How does an antibody hold a surface where acids, bases and aromatic rings lie side by side, mostly on loops? That was the problem posed by this site on zebrafish laminin subunit gamma-1.

Here is the target: RDDEGWKGKQRDDSSVPVQWSPSSGEISLISEDYFPIYFVAPDKFLHNQLLSYGQNLTLNFRIQRHDARLSAEDVVLEGSGLRVAVPLIAQGNSYPGEETQTFVFRLHDTTDYPWRPTIKHADFQKLLYNLTSIMIRGTYSAQSAGYLDNVSLVTARRGPGTPARWVEK

And here is the starting Fv: VH: QVQLQESGPGLVKPSETLSLTCTVSGFSLTEYYVYWIRQPPGKGLEWIGMIYHAGSTNYNPSLKSRVTISKDTSKNQVSLKLSSVTAADTAVYYCARFYPYWGYFDYWGQGTTVTVSS VL: DIVMTQSPDSLAVSLGERATINCKSSQSVSDEVAWYQQKPGQPPKLLINEASTRFTGVPDRFSGSGYGTDFTLTISSLQAEDVAVYYCQQYYKRPHTFGQGTKLEIK

Numbering runs sequentially along each chain. Every structure and outcome I'll describe was computed, with no assay behind it. Each round was compared with the template, meaning the best design up to that point.

## Round 1: VL E50D

We begin with VL E50D, which shortened an acid in CDR-L2. The predicted outcome for binding was essentially no change. Neither version could be placed reliably on the target, so there were no contacts to interpret. The starting design remained the template.

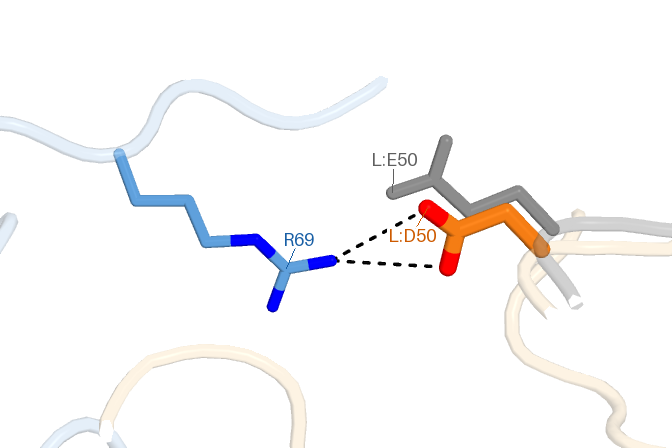
VL E50D near target R69, with the old side chain gray, the new one orange and the target blue. The close-ups each come from a single predicted structure, whose polar contacts are dashed; the discussion ignores those that don't recur across predictions.

## Round 2: VH A54S

In silico, VH A54S in CDR-H2 raised affinity for the target. The complex now had a credible pose, with the serine hydrogen-bonded to target E32. A hydroxyl can donate to a carboxylate where a methyl cannot, which plausibly helped anchor the loop. This became the template.

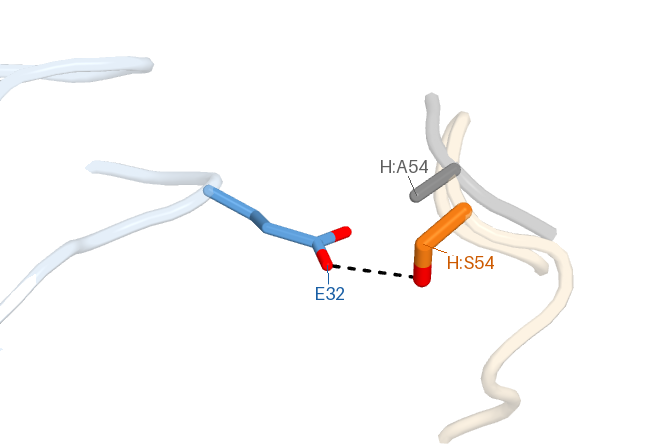
VH A54S beside target E32, with the old binder laid onto the new pose.

## Round 3: VH W102D/VL R94H

Grafting VH W102D/VL R94H onto the template greatly loosened its predicted grip. In CDR-H3, the tryptophan had rested against target R69. In CDR-L3, the arginine had formed salt bridges with target D12 and D33, hydrogen-bonded to Q10 and touched F35. Afterwards, no dependable pose remained. Either loss could have been responsible, and both substitutions were dropped.

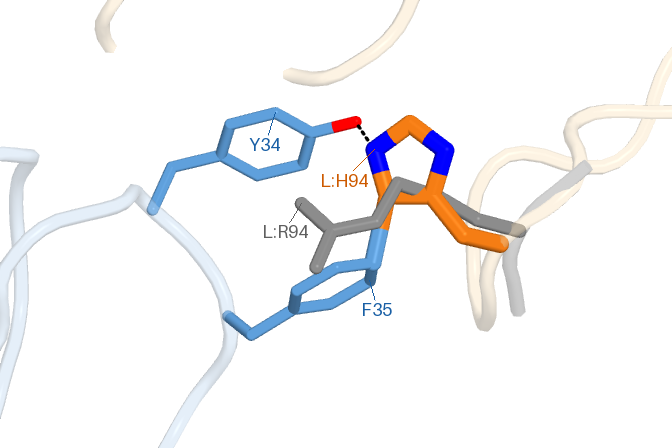
VL R94H near target Y34 and F35, with the old binder laid onto the new pose.

## Round 4: VH Y33N/F98M

The VH Y33N/F98M variant was predicted to bind far less avidly than the template. The CDR-H1 tyrosine had hydrogen-bonded to the backbone of target E32, while the CDR-H3 phenylalanine had leaned on target Y34. With both rings gone, the binder's placement became uncertain, and I can't divide the blame between them.

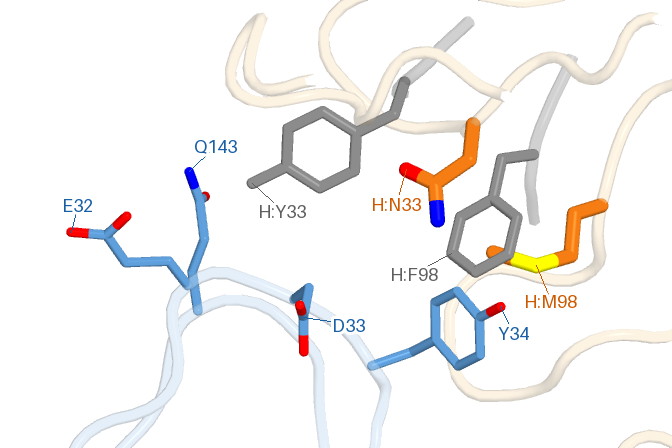
VH Y33N/F98M with target E32, D33, Y34 and Q143.

## Round 5: VH F98V/P100L

Relative to the template, VH F98V/P100L in CDR-H3 was about neutral for modelled binding. Valine gave up the contact with target Y34. But where proline had only grazed the target, leucine packed against A142 and made a backbone-to-backbone hydrogen bond with Y34. Other polar contacts appeared at target E32 and R69. Perhaps gains and losses cancelled; the template stayed.

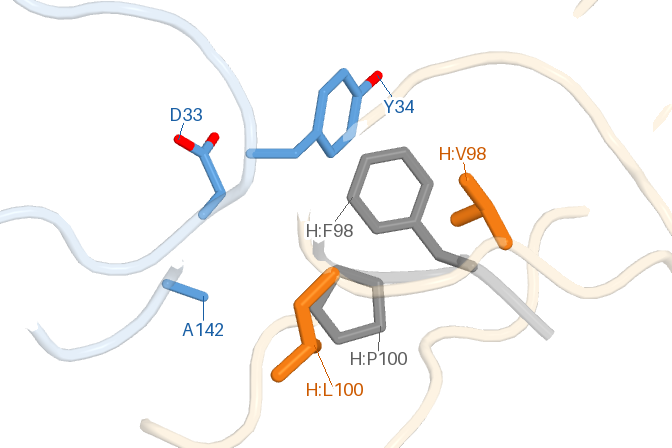
VH F98V/P100L with target D33, Y34 and A142.

## Round 6: VH F98L/VL E50D

Next came VH F98L/VL E50D, and the computed outcome was an improvement. Leucine lay against target Y34, as phenylalanine had, and neither acid at VL 50 held a steady contact. So the contacts didn't explain the gain. E50D alone had been neutral, but in a design without a reliable pose, so I can't simply credit the leucine. Both were carried forward.

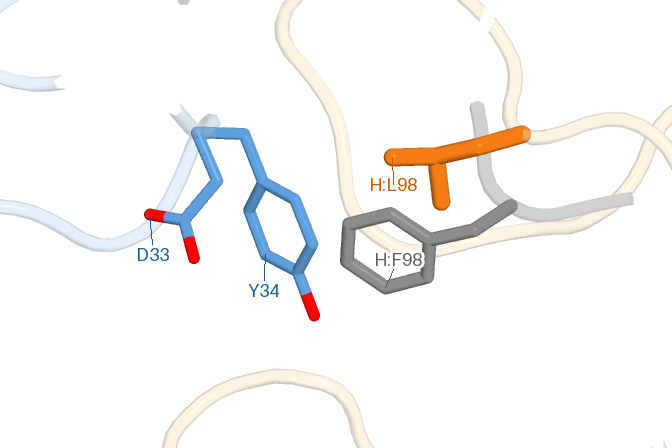
VH F98L with target D33 and Y34.

## Round 7: VH Y99K/VL D50E

In silico, VH Y99K/VL D50E lowered affinity. The CDR-H3 tyrosine had brushed target R69, whereas lysine found no lasting partner. The restored glutamate gained a salt bridge to R69, and VH Y33 and Y101 added contacts, yet VH S54 lost its hydrogen bond to target E32. That loss, or a positive charge near an arginine, may have outweighed the additions. Neither substitution was kept.

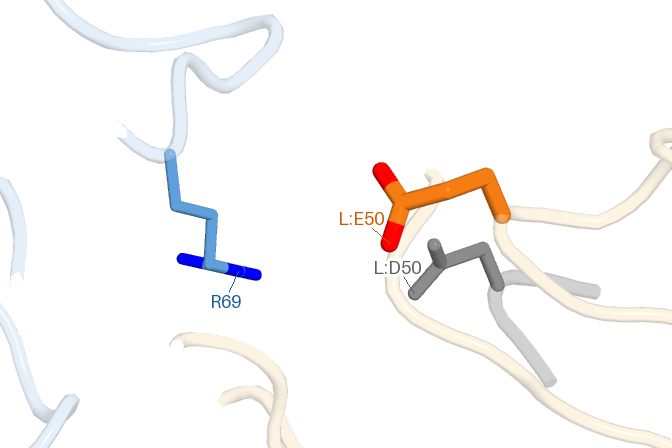
VL D50E with target R69.

## Round 8: VL S30K

Putting VL S30K into the template sharply weakened its modelled grip. This CDR-L1 serine had sat against target E73, so you might expect lysine to form a salt bridge. Instead, no trustworthy pose emerged. Possibly the long side chain didn't fit, or nearby target R11 repelled it.

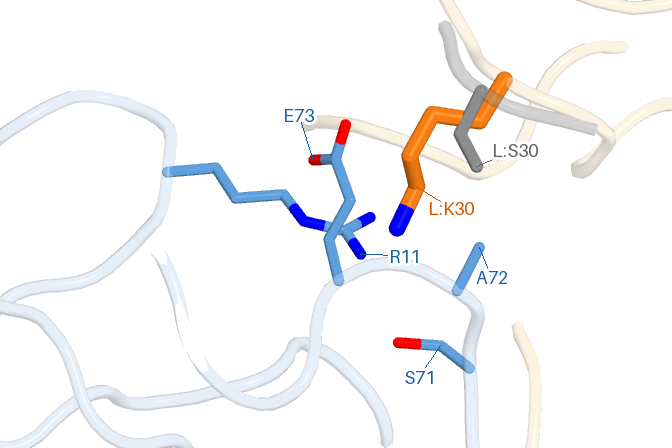
VL S30K with target R11, S71, A72 and E73.

## Round 9: VH Y35N

The VH Y35N variant, altered in CDR-H1, was expected to bind less avidly than the template. Tyrosine had only skimmed target Y34, and asparagine made no stable contact. Some contacts formed elsewhere, but VL Y92 lost a backbone hydrogen bond to target R11, and VL H96 left target F35. The small amide was probably too short to support the packing here.

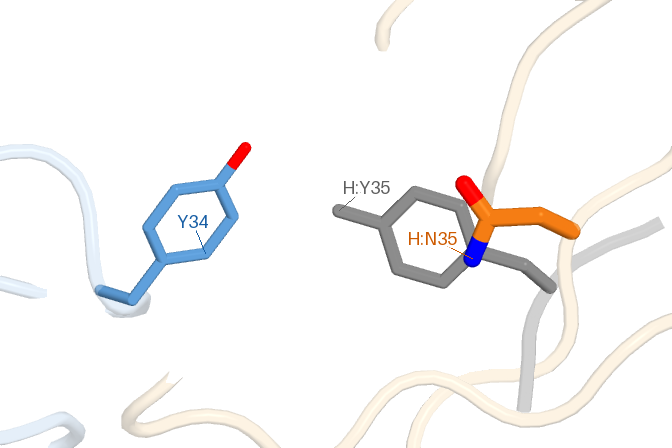
VH Y35N with target Y34.

## Round 10: VH Y35H

VH Y35H was predicted to be strongly beneficial relative to the template. Histidine packed against target Y34, which tyrosine had scarcely engaged. VH M50 and Y52 closed around the same ring, and VH W102 reached target R137. My reading is that a compact ring left room for Y34 to settle while still touching it. This became the template.

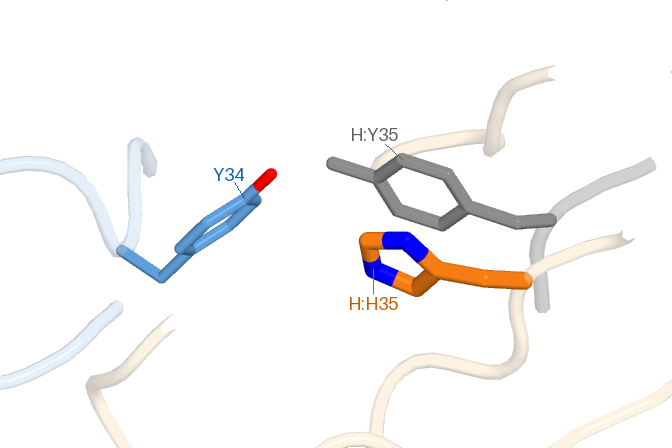
VH Y35H with target Y34.

## Round 11: VL K93E

According to the prediction, VL K93E in CDR-L3 made the binder worse at holding the target. Lysine had lain along target R11; glutamate, despite its complementary charge, merely grazed target F35. VH Y101 gained a hydrogen bond, but it and W102 both lost packing. Repulsion from nearby target D12 may have contributed.

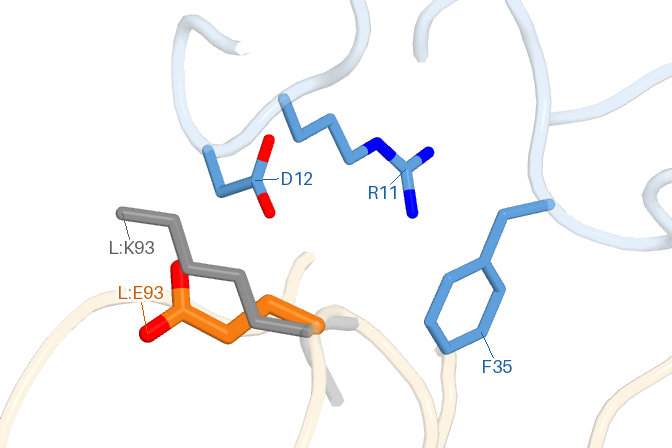
VL K93E with target R11, D12 and F35.

## Round 12: VH H35F

The binder then received VH H35F, and the predicted outcome was a steep decline. Histidine's packing against target Y34 dwindled to a glancing touch. Despite new contacts elsewhere, VH M50 lost Y34, and VH Y33 and Y52 lost contacts with target E32. Phenylalanine thus resembled tyrosine, suggesting that histidine's smaller size, its polar nitrogens, or both, mattered.

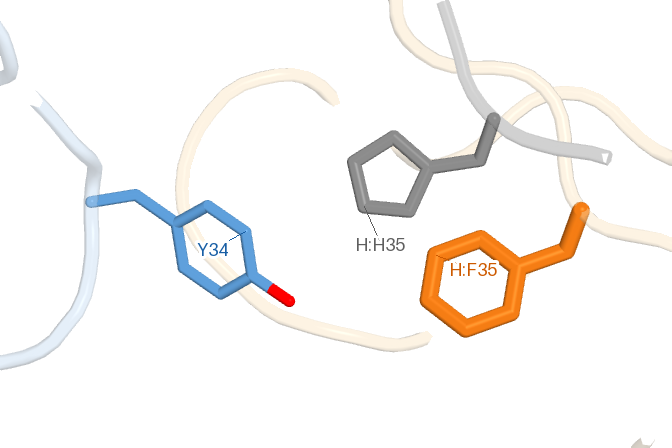
VH H35F with target Y34.

## Round 13: VL Y92E

In silico, VL Y92E cut affinity severely. This CDR-L3 tyrosine had packed against target R11 and E73 and hydrogen-bonded to E73 and R83. With glutamate, the complex had no convincing arrangement, presumably because a broad ring was lost and one acid now faced another.

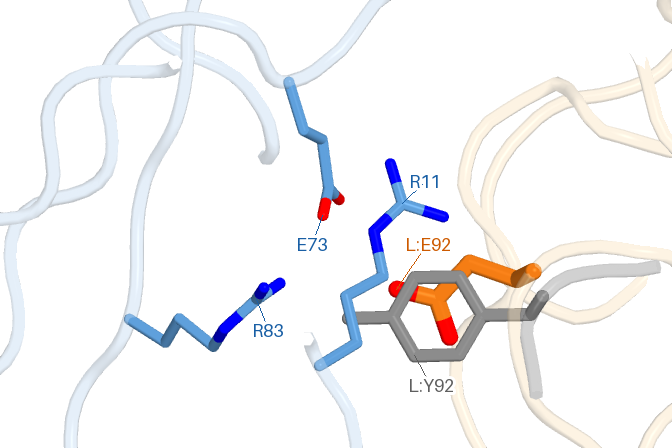
VL Y92E with target R11, E73 and R83.

## Round 14: VL E32R

Grafting VL E32R onto the template left its predicted grip far looser. The CDR-L1 glutamate had formed a salt bridge with target R11, and the arginine variant could not be confidently positioned. Reversing the charge likely turned attraction into repulsion.

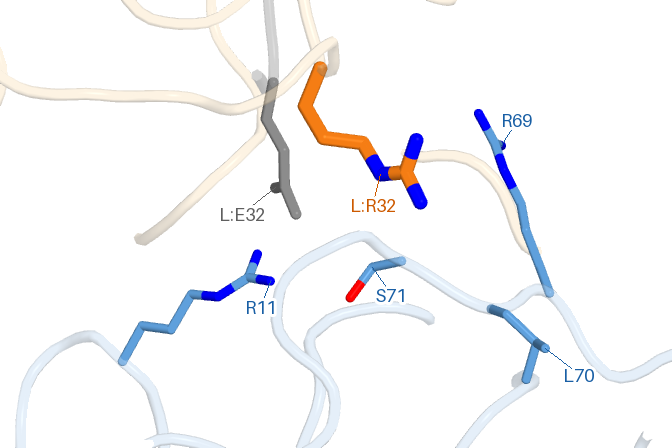
VL E32R with target R11, R69, L70 and S71.

## What this target wants

The best design of the series came from round 10. It carried VH Y35H/A54S/F98L and VL E50D, and ranked far above the start, with a confidently predicted interface.

Its sequence was: VH: QVQLQESGPGLVKPSETLSLTCTVSGFSLTEYYVHWIRQPPGKGLEWIGMIYHSGSTNYNPSLKSRVTISKDTSKNQVSLKLSSVTAADTAVYYCARLYPYWGYFDYWGQGTTVTVSS VL: DIVMTQSPDSLAVSLGERATINCKSSQSVSDEVAWYQQKPGQPPKLLINDASTRFTGVPDRFSGSGYGTDFTLTISSLQAEDVAVYYCQQYYKRPHTFGQGTKLEIK

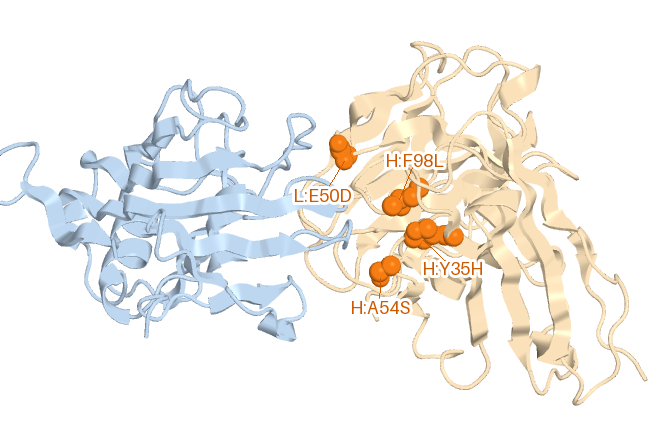
The whole final complex, target pale blue and binder pale orange, with side chains that differ from the start as orange spheres.

So what should you take away? In VH, the predictions favored enclosing target Y34 with histidine at 35, supported by Y33, M50, Y52 and a hydrophobic side chain at 98, here leucine. They also favored a small hydrogen-bond donor at VH 54, facing target E32. In the final model, target R69 met the aromatic VH Y101, W102 and Y104, along with the acidic VL D50.

In VL, they favored a small residue at 30, an acid at 32 for target R11, tyrosine at 92 and lysine at 93. Arginine at 94 paired with target D33, though it was never tested alone.

They argued against tyrosine, phenylalanine or asparagine at VH 35, lysine at VL 30, glutamate at VL 92, and charge reversals at VL 32 or 93. On this mixed surface, an opposite charge nearby was not reason enough to add a charged side chain.